# Reshaping a nanobody interface on a response regulator receiver protein

The nanobody in this tutorial covers a largely helical surface of a response regulator receiver protein from Maricaulis. One helix offers valine, isoleucine and tryptophan side chains, a proline-containing loop lies alongside, and polar and charged residues border both. All structures and outcomes described here are computed, not measured in an experiment.

Target sequence: MRNRILIVDDDAVNREIFRWSLSGQCEIDELTSGVGAATRIVDVDYDLVVLDVMMPIVGGIEVVEDISRTRADLLPRILVVTAAMSQGLLEQLSPFPLAGVIERPYDPEQISKICEPFLNQH

Starting nanobody: ELQLVESGGGLVQAGGSLTVSCAASGRTSSIIAMGWSRQAPGKERELVAVIVGPSLINYADTVKGRFTISRDNAKNTLYLQMNSLKPEDTAMYYCAAIITTSTYKRYWGQGTQVTVSG

Modelled complex:
Amino acid sequence: MRNRILIVDDDAVNREIFRWSLSGQCEIDELTSGVGAATRIVDVDYDLVVLDVMMPIVGGIEVVEDISRTRADLLPRILVVTAAMSQGLLEQLSPFPLAGVIERPYDPEQISKICEPFLNQH
Amino acid sequence: ELQLVESGGGLVQAGGSLTVSCAASGRTSSIIAMGWSRQAPGKERELVAVIVGPSLINYADTVKGRFTISRDNAKNTLYLQMNSLKPEDTAMYYCAAIITTSTYKRYWGQGTQVTVSG
Repeated sequence: MRNRILIVDDDAVNREIFRWSLSGQCEIDELTSGVGAATRIVDVDYDLVVLDVMMPIVGGIEVVEDISRTRADLLPRILVVTAAMSQGLLEQLSPFPLAGVIERPYDPEQISKICEPFLNQH
Repeated sequence: ELQLVESGGGLVQAGGSLTVSCAASGRTSSIIAMGWSRQAPGKERELVAVIVGPSLINYADTVKGRFTISRDNAKNTLYLQMNSLKPEDTAMYYCAAIITTSTYKRYWGQGTQVTVSG
């Protein structure tokens, strides 16, 4: 059985880098916005969720906050990504026991290293 | 600005082998990933093989064990060696590259046709 990963990011190329880095190792689902993402995460039980911060309408922090109120046990499966790491962002995310927070552009080995524990669970 | 030019496509008999190439020019030092996708008539484009960063290689299940992707960094050329070809491998094969500047940007080549008869 293959692991399932969700990528939530409104930029097609951002999603493509992750898909390329993980292709052939897992099933990859994608959402192009944060709208409905929290519901999808709760309903599908993904092994890993890669979640962008800056998205229109519903951003990544709002998704994390929604999950924290509904299924906080899923927070350790959420990897947050951002184009601009800042002290303010880290403070906003500090209450949440996330899988991690990483900054774009990605080092390809960083993507593989961070994701590997979630991909080899079978 | 990055340009990708594929070559090496053609007609080959089932069971045969073929290598397609993709020469990259322009902003090649900014490339962080390159790969091959294919699109058969009436089907959606599918990822075939990719190299991400210096050495991470992934293959689609449908080609694993038969296809080999490689890259010559000195020539900025990506290769796909296709062995044990089947009629279902018939498709337009597209080279793609992702570069990073202030954002990510993807480039496609024009494609090279591979046709497997028999």

Numbering runs sequentially along each chain rather than following an antibody scheme. At the start, the binder's three variable loops, CDR1, CDR2 and CDR3, all meet target Trp20. CDR2 also reaches target Ser21 and Glu109, while CDR3 covers target Val13, Glu16 and Ile17. Each mutant is made from the best design so far and compared with it.

## 1. Lys105Glu

Lys105 in CDR3 only grazes target Val13. Reversing its charge leaves predicted affinity essentially unchanged, and lysine stays. Glutamate makes the same marginal contact, suggesting that charge matters little here.

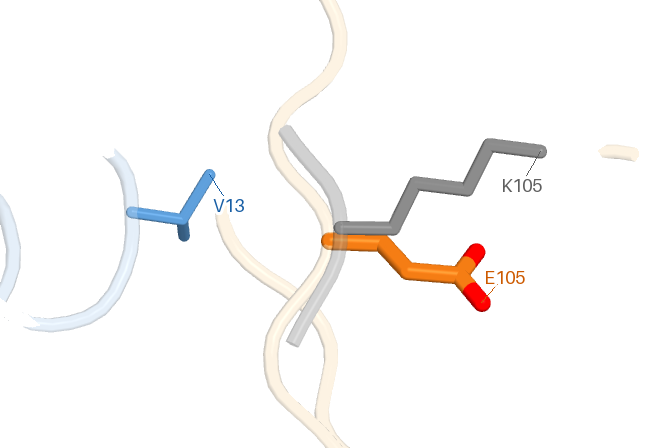
Lys105Glu beside target Val13, with the old side chain in gray, the new one in orange and the target in blue. These views use one predicted model apiece and draw its polar contacts as dashes; only those that persist from model to model count as bonds in the text.

## 2. Ile98Val

Ile98 in CDR3 rests against target Val13, Ile17 and Trp20. With valine, one carbon shorter, predicted affinity is lower. The mutant cannot be placed reliably on the target, but the smaller side chain may underfill this hydrophobic patch.

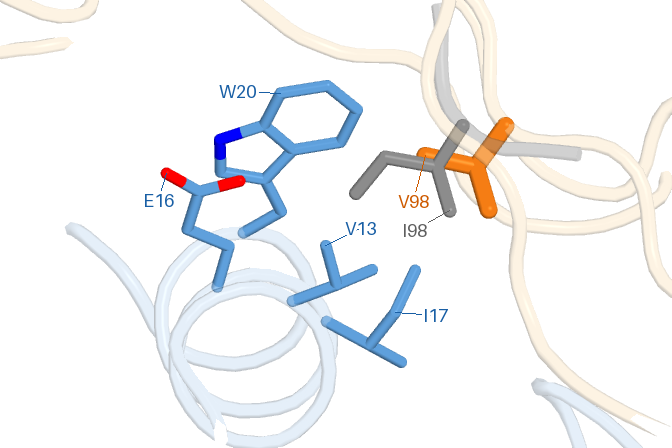
Ile98Val with target Val13, Glu16, Ile17 and Trp20.

## 3. Gly35Ile

Gly35 in CDR1 makes faint contact with target Trp20. Adding the branched side chain of isoleucine lowers predicted affinity. No dependable binding geometry emerges, possibly because the addition takes up room the tryptophan needs.

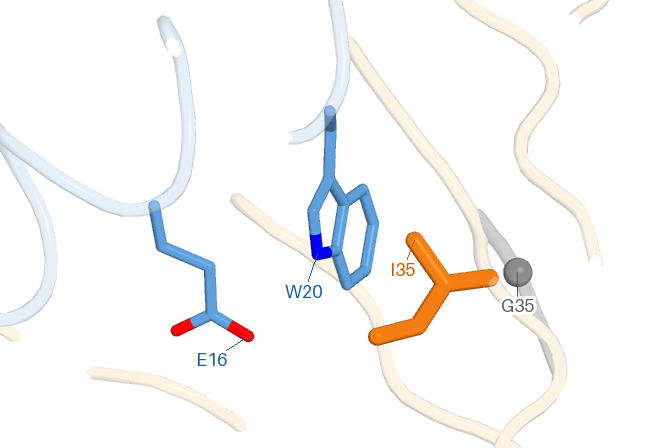
Gly35Ile laid onto the earlier design's pose, with target Glu16 and Trp20.

## 4. Gly53Ala

Gly53 in CDR2 has no consistent contact with the target. Predicted affinity is lower with alanine, and the complex becomes uncertain. Contacts do not explain this, though the loop may need a backbone shape that glycine adopts more easily.

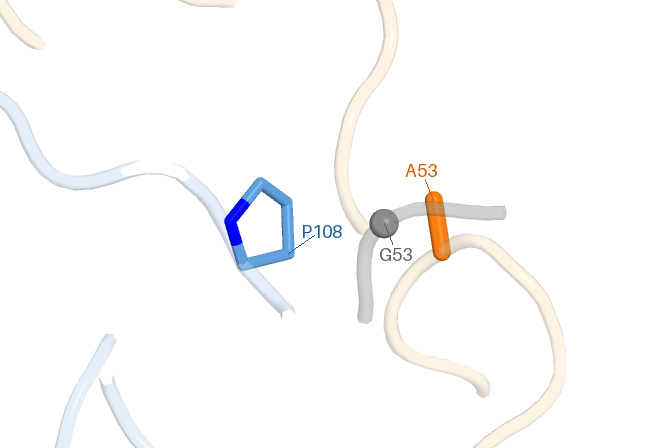
Gly53Ala with target Pro108.

## 5. Ile32Phe

Ile32 in CDR1 lies against target Ile17. Phenylalanine gives higher predicted affinity, and the mutation is carried forward. The ring keeps the Ile17 contact and reaches target Pro108, while binder Thr100 gains contact with target Pro105. Aromatic rings pair well with proline, and this one probably helps by spanning the target's helix and loop.

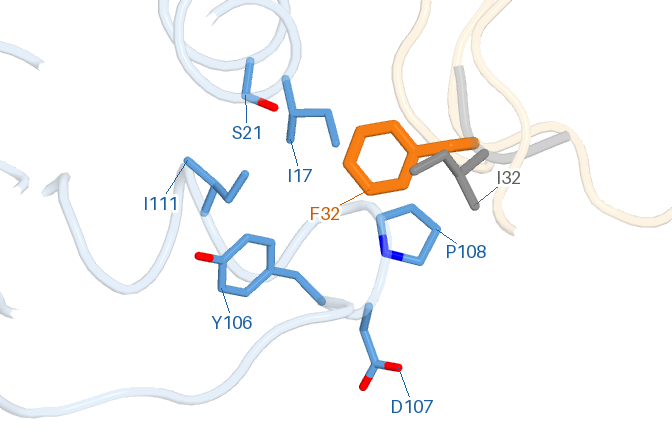
Ile32Phe with target Ile17, Ser21, Tyr106, Asp107, Pro108 and Ile111.

## 6. Gly35Tyr

In the design carrying Phe32, binder Gly35 still just brushes target Trp20. Predicted affinity is far lower with tyrosine. The new contacts cannot be established, but the ring may crowd the tryptophan or the binder residues around it.

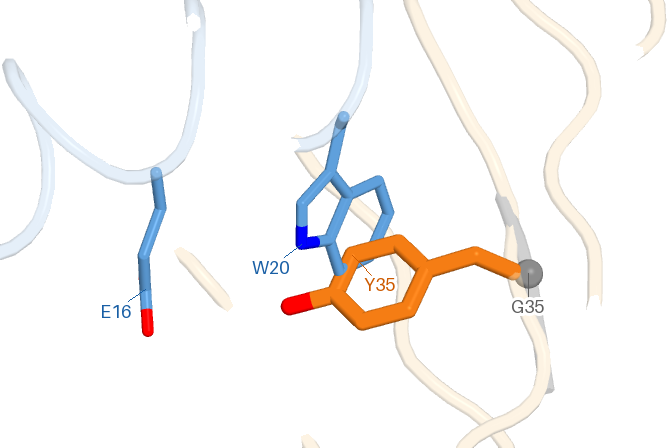
Gly35Tyr laid onto the earlier design's pose, with target Glu16 and Trp20.

## 7. Tyr104Phe

Tyr104 in CDR3 contacts target Val13, Ile17, Pro105 and Tyr106, and hydrogen-bonds to the backbone of that Tyr106. Phenylalanine removes only the hydroxyl, yet predicted affinity is far lower. Although the mutant has no trustworthy placement, the result suggests that the hydroxyl anchors CDR3 to the target's loop.

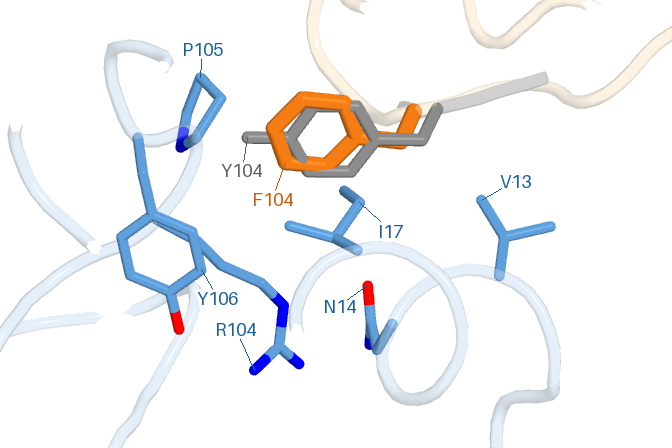
Tyr104Phe with target Val13, Asn14, Ile17, Arg104, Pro105 and Tyr106.

## 8. Ile98Leu

Binder Ile98 now touches target Val13, Glu16, Ile17 and Trp20. Leucine, equal in size but branched differently, lowers predicted affinity. It retains only the Ile17 and Trp20 contacts, and binder Thr100 loses target Pro105. Shape appears to matter here as well as hydrophobicity.

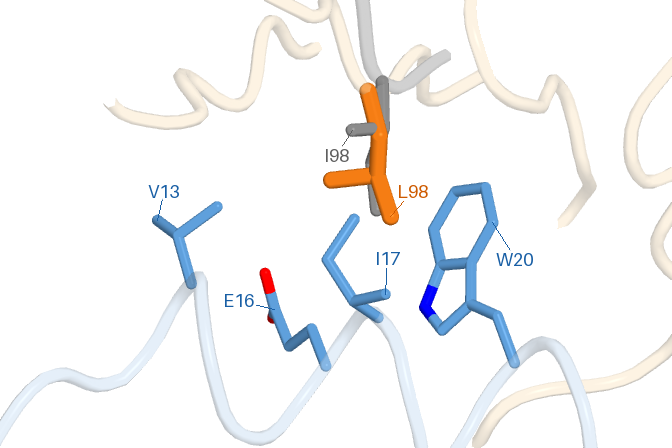
Ile98Leu with target Val13, Glu16, Ile17 and Trp20.

## 9. Gly35Lys

This mutation puts a flexible, positively charged side chain where binder Gly35 skims target Trp20. The result is far lower predicted affinity, with no well-defined complex. Crowding is again plausible, perhaps compounded by the cost of burying a charge.

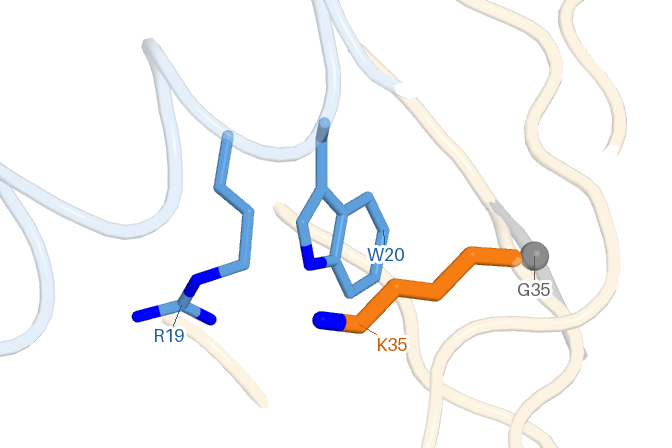
Gly35Lys laid onto the earlier design's pose, with target Arg19 and Trp20.

## 10. Gly35Trp

Tryptophan, the largest residue, replaces binder Gly35 at the fringe of target Trp20. Predicted affinity is far lower, and the binding geometry is unresolved. Aliphatic, charged and aromatic replacements all do worse than glycine, which points to a shortage of space.

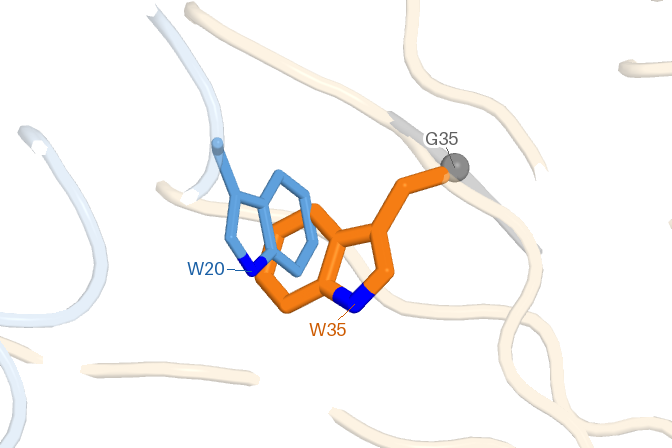
Gly35Trp laid onto the earlier design's pose, with target Trp20.

## 11. Tyr104Leu

Binder Tyr104 sits among target Val13, Ile17 and Pro105 and bonds to the backbone of target Tyr106. With leucine, predicted affinity is far lower and no reliable arrangement appears. Neither leucine nor phenylalanine can form a side-chain hydrogen bond, so hydrophobic bulk alone seems insufficient.

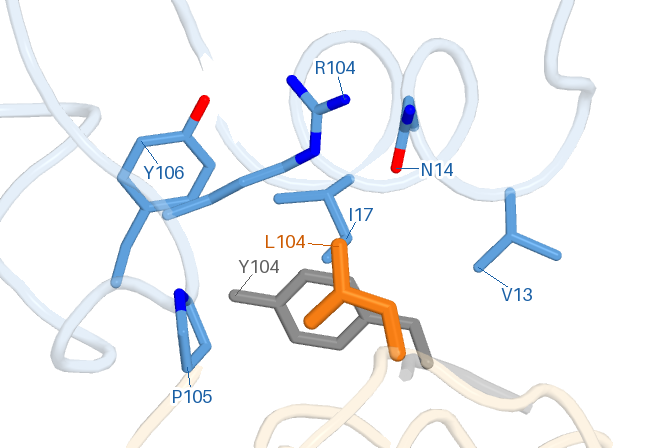
Tyr104Leu with target Val13, Asn14, Ile17, Arg104, Pro105 and Tyr106.

## 12. Leu56Gln

Leu56 in CDR2 has only glancing contact with target Ser21, Glu109 and Ser112. Predicted affinity is higher with glutamine, which joins Phe32 in the best design so far.

Gln56 hydrogen-bonds to target Ser112 and the backbone of target Ser21. It also lies against target Glu109 and bonds to it through its own backbone, while binder Ile98 loses contact with target Glu16. An amide can both donate and accept hydrogen bonds, which probably suits this polar patch better than a hydrocarbon does.

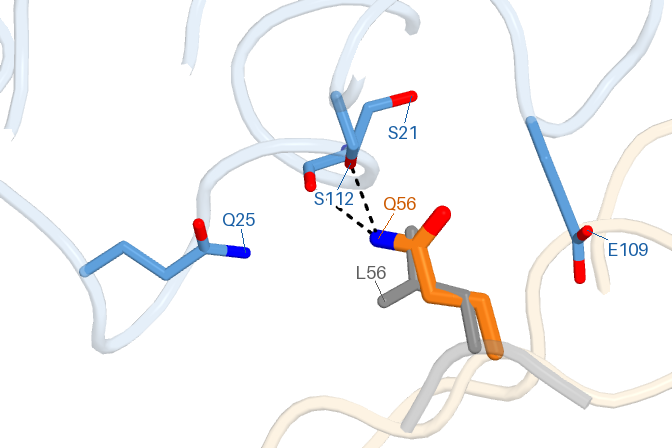
Leu56Gln with target Ser21, Gln25, Glu109 and Ser112.

## 13. Ala33Met

Ala33 in CDR1 sits against target Trp20. Lengthening it to methionine lowers predicted affinity, although that contact remains. Binder Phe32 gains target Tyr106 and Asp107, and the backbone of binder Ser55 bonds to target Glu109. However, binder Val52 and Thr100 lose target Pro108 and Pro105, respectively. The extra bulk may shift the interface at a cost the new contacts do not repay.

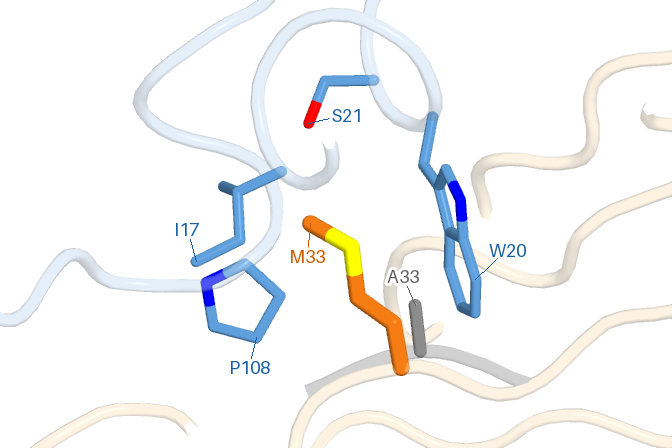
Ala33Met with target Ile17, Trp20, Ser21 and Pro108.

## 14. Ile98Leu

With Gln56 in the binder, Ile98 touches target Val13, Ile17 and Trp20. Leucine gives lower predicted affinity in this background too. It loses Val13, while binder Phe32 gains target Tyr106. Isoleucine's branching likely fits the helix more closely.

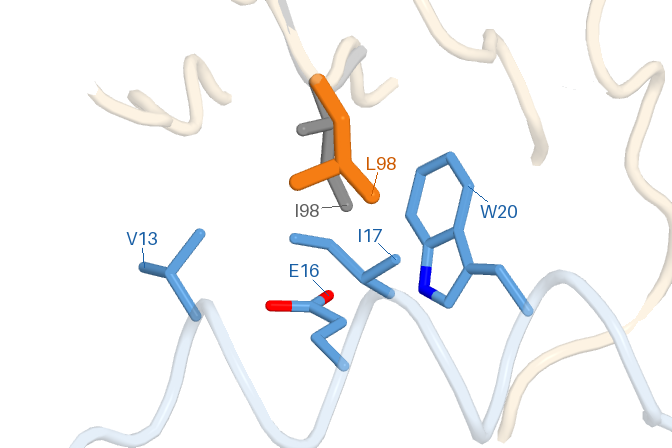
Ile98Leu with target Val13, Glu16, Ile17 and Trp20.

## 15. Gln56Arg

Binder Gln56 hydrogen-bonds with target Ser21, Glu109 and Ser112, and arginine brings a positive charge near that glutamate. Predicted affinity comes out lower. Arg56 bonds to target Gln25 and Ser112 but forms no salt bridge with Glu109 and loses the Ser21 bond. Binder Pro54 and Ser55 also lose contacts with Glu109, suggesting that the longer side chain displaces CDR2.

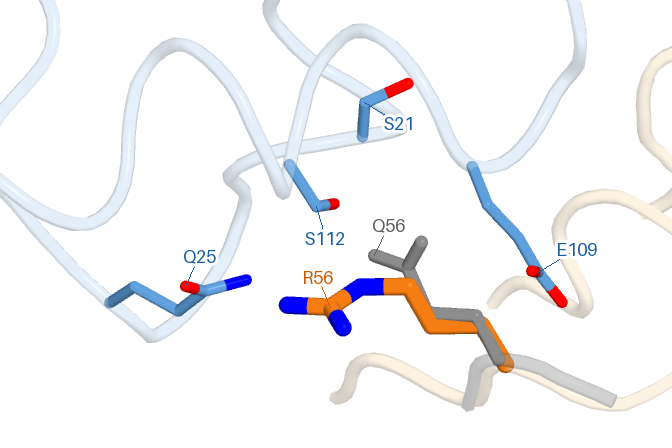
Gln56Arg with target Ser21, Gln25, Glu109 and Ser112.

## 16. Arg106Leu

Arg106 in CDR3 lies against target Val13 and Glu16, forming a salt bridge with the latter. The leucine mutant has higher predicted affinity and becomes the best design so far.

Leu106 contacts target Val13 and Trp20. Binder Ile98 trades target Val13 for Glu16, and the backbone of binder Ser55 gains a hydrogen bond to target Glu109. Salt bridges exposed to water often contribute little, so covering more hydrophobic surface may outweigh the lost charge pair.

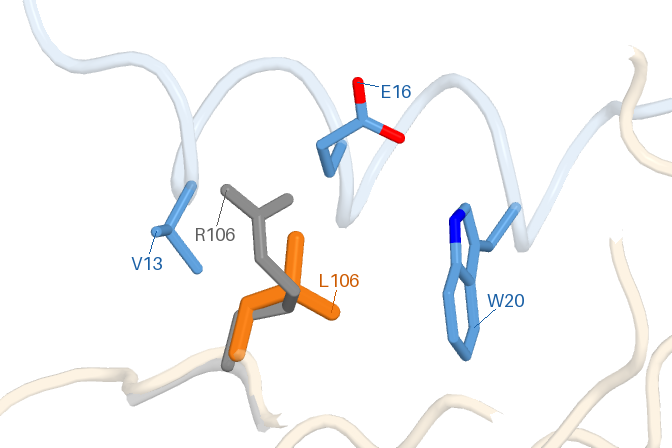
Arg106Leu with target Val13, Glu16 and Trp20.

## 17. Ile98Leu

In the design carrying Leu106, binder Ile98 meets target Glu16, Ile17 and Trp20. This time the swap to leucine makes predicted affinity far lower. Only the Ile17 and Trp20 contacts remain, again consistent with a poorer fit, though the contacts do not explain why the penalty is larger.

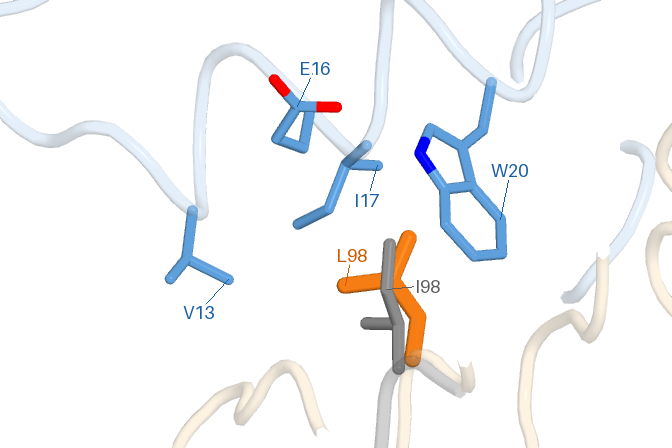
Ile98Leu with target Val13, Glu16, Ile17 and Trp20.

## 18. Phe32Ile

Binder Phe32 now touches target Ile17, Tyr106 and Pro108. Restoring the original isoleucine leaves predicted affinity far lower. Ile32 reaches only Pro108, and although binder Val52 gains target Trp20, binder Ser55 and Gln56 lose their hydrogen bonds to target Glu109. The ring may therefore help position CDR2 as well as making its own contacts.

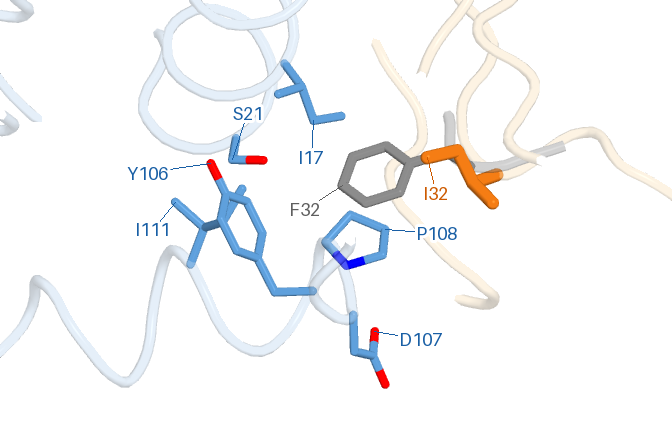
Phe32Ile with target Ile17, Ser21, Tyr106, Asp107, Pro108 and Ile111.

## 19. Ser55Gly

Ser55 in CDR2 hydrogen-bonds to target Glu109 through both its side chain and its backbone. Predicted affinity is lower with glycine. Gly55 makes no lasting target contact, and binder Gln56 loses its backbone bond to Glu109. Removing the hydroxyl and loosening the loop could both contribute.

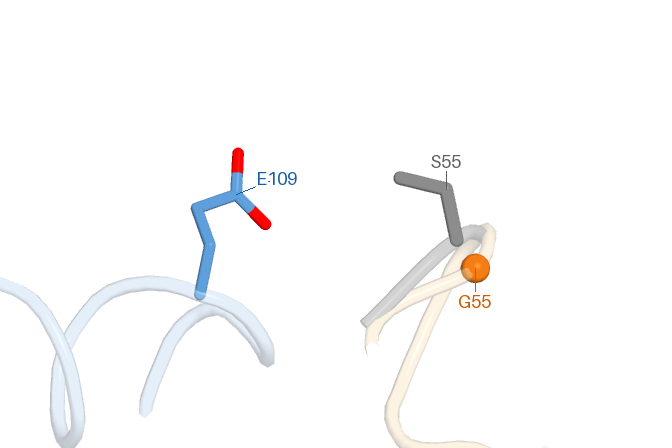
Ser55Gly with target Glu109.

## The final design

The best design overall carries Ile32Phe/Leu56Gln/Arg106Leu. Its predicted affinity is far higher than that of the starting nanobody, and its interface is modelled with confidence.

Final sequence: ELQLVESGGGLVQAGGSLTVSCAASGRTSSIFAMGWSRQAPGKERELVAVIVGPSQINYADTVKGRFTISRDNAKNTLYLQMNSLKPEDTAMYYCAAIITTSTYKLYWGQGTQVTVSG

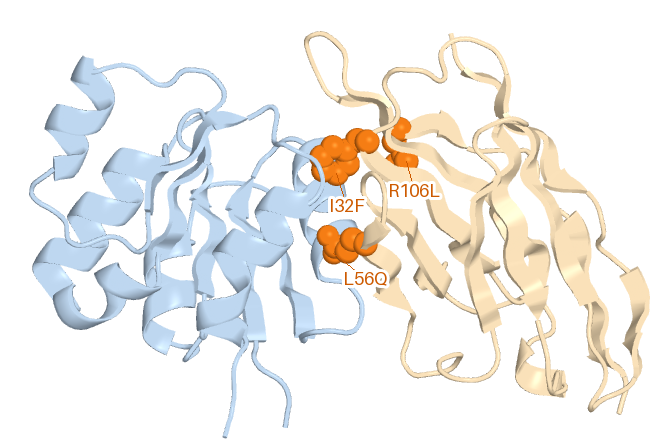
The whole final complex, with the target in pale blue, the binder in pale orange and the side chains that differ from the start as orange spheres.

## What this target wants from a binder

The predictions favor closely fitted hydrophobic cover over target Val13, Ile17 and Trp20. On the binder, that means isoleucine at 98, leucine rather than arginine at 106, and an aromatic ring at 32 reaching from target Ile17 to Pro108. Binder Ala33, Leu47, Val50 and Ala96 complete the surroundings of the tryptophan, though of these only Ala33 is tested.

Around this patch, the predictions favor well-placed hydrogen bonds from uncharged side chains. Binder Tyr104 bonds to the backbone of target Tyr106, while binder Ser55 and Gln56 together engage target Ser21, Glu109 and Ser112. Binder Asn58 adds hydrogen bonds and binder Asp61 a salt bridge to target Arg2, but neither is probed by mutation.

The binder changes to avoid, according to the predictions, are enlarging Ala33, Gly35 or Gly53, shortening or rebranching Ile98, removing the hydroxyl-bearing side chain at 55 or 104, and placing arginine at 56.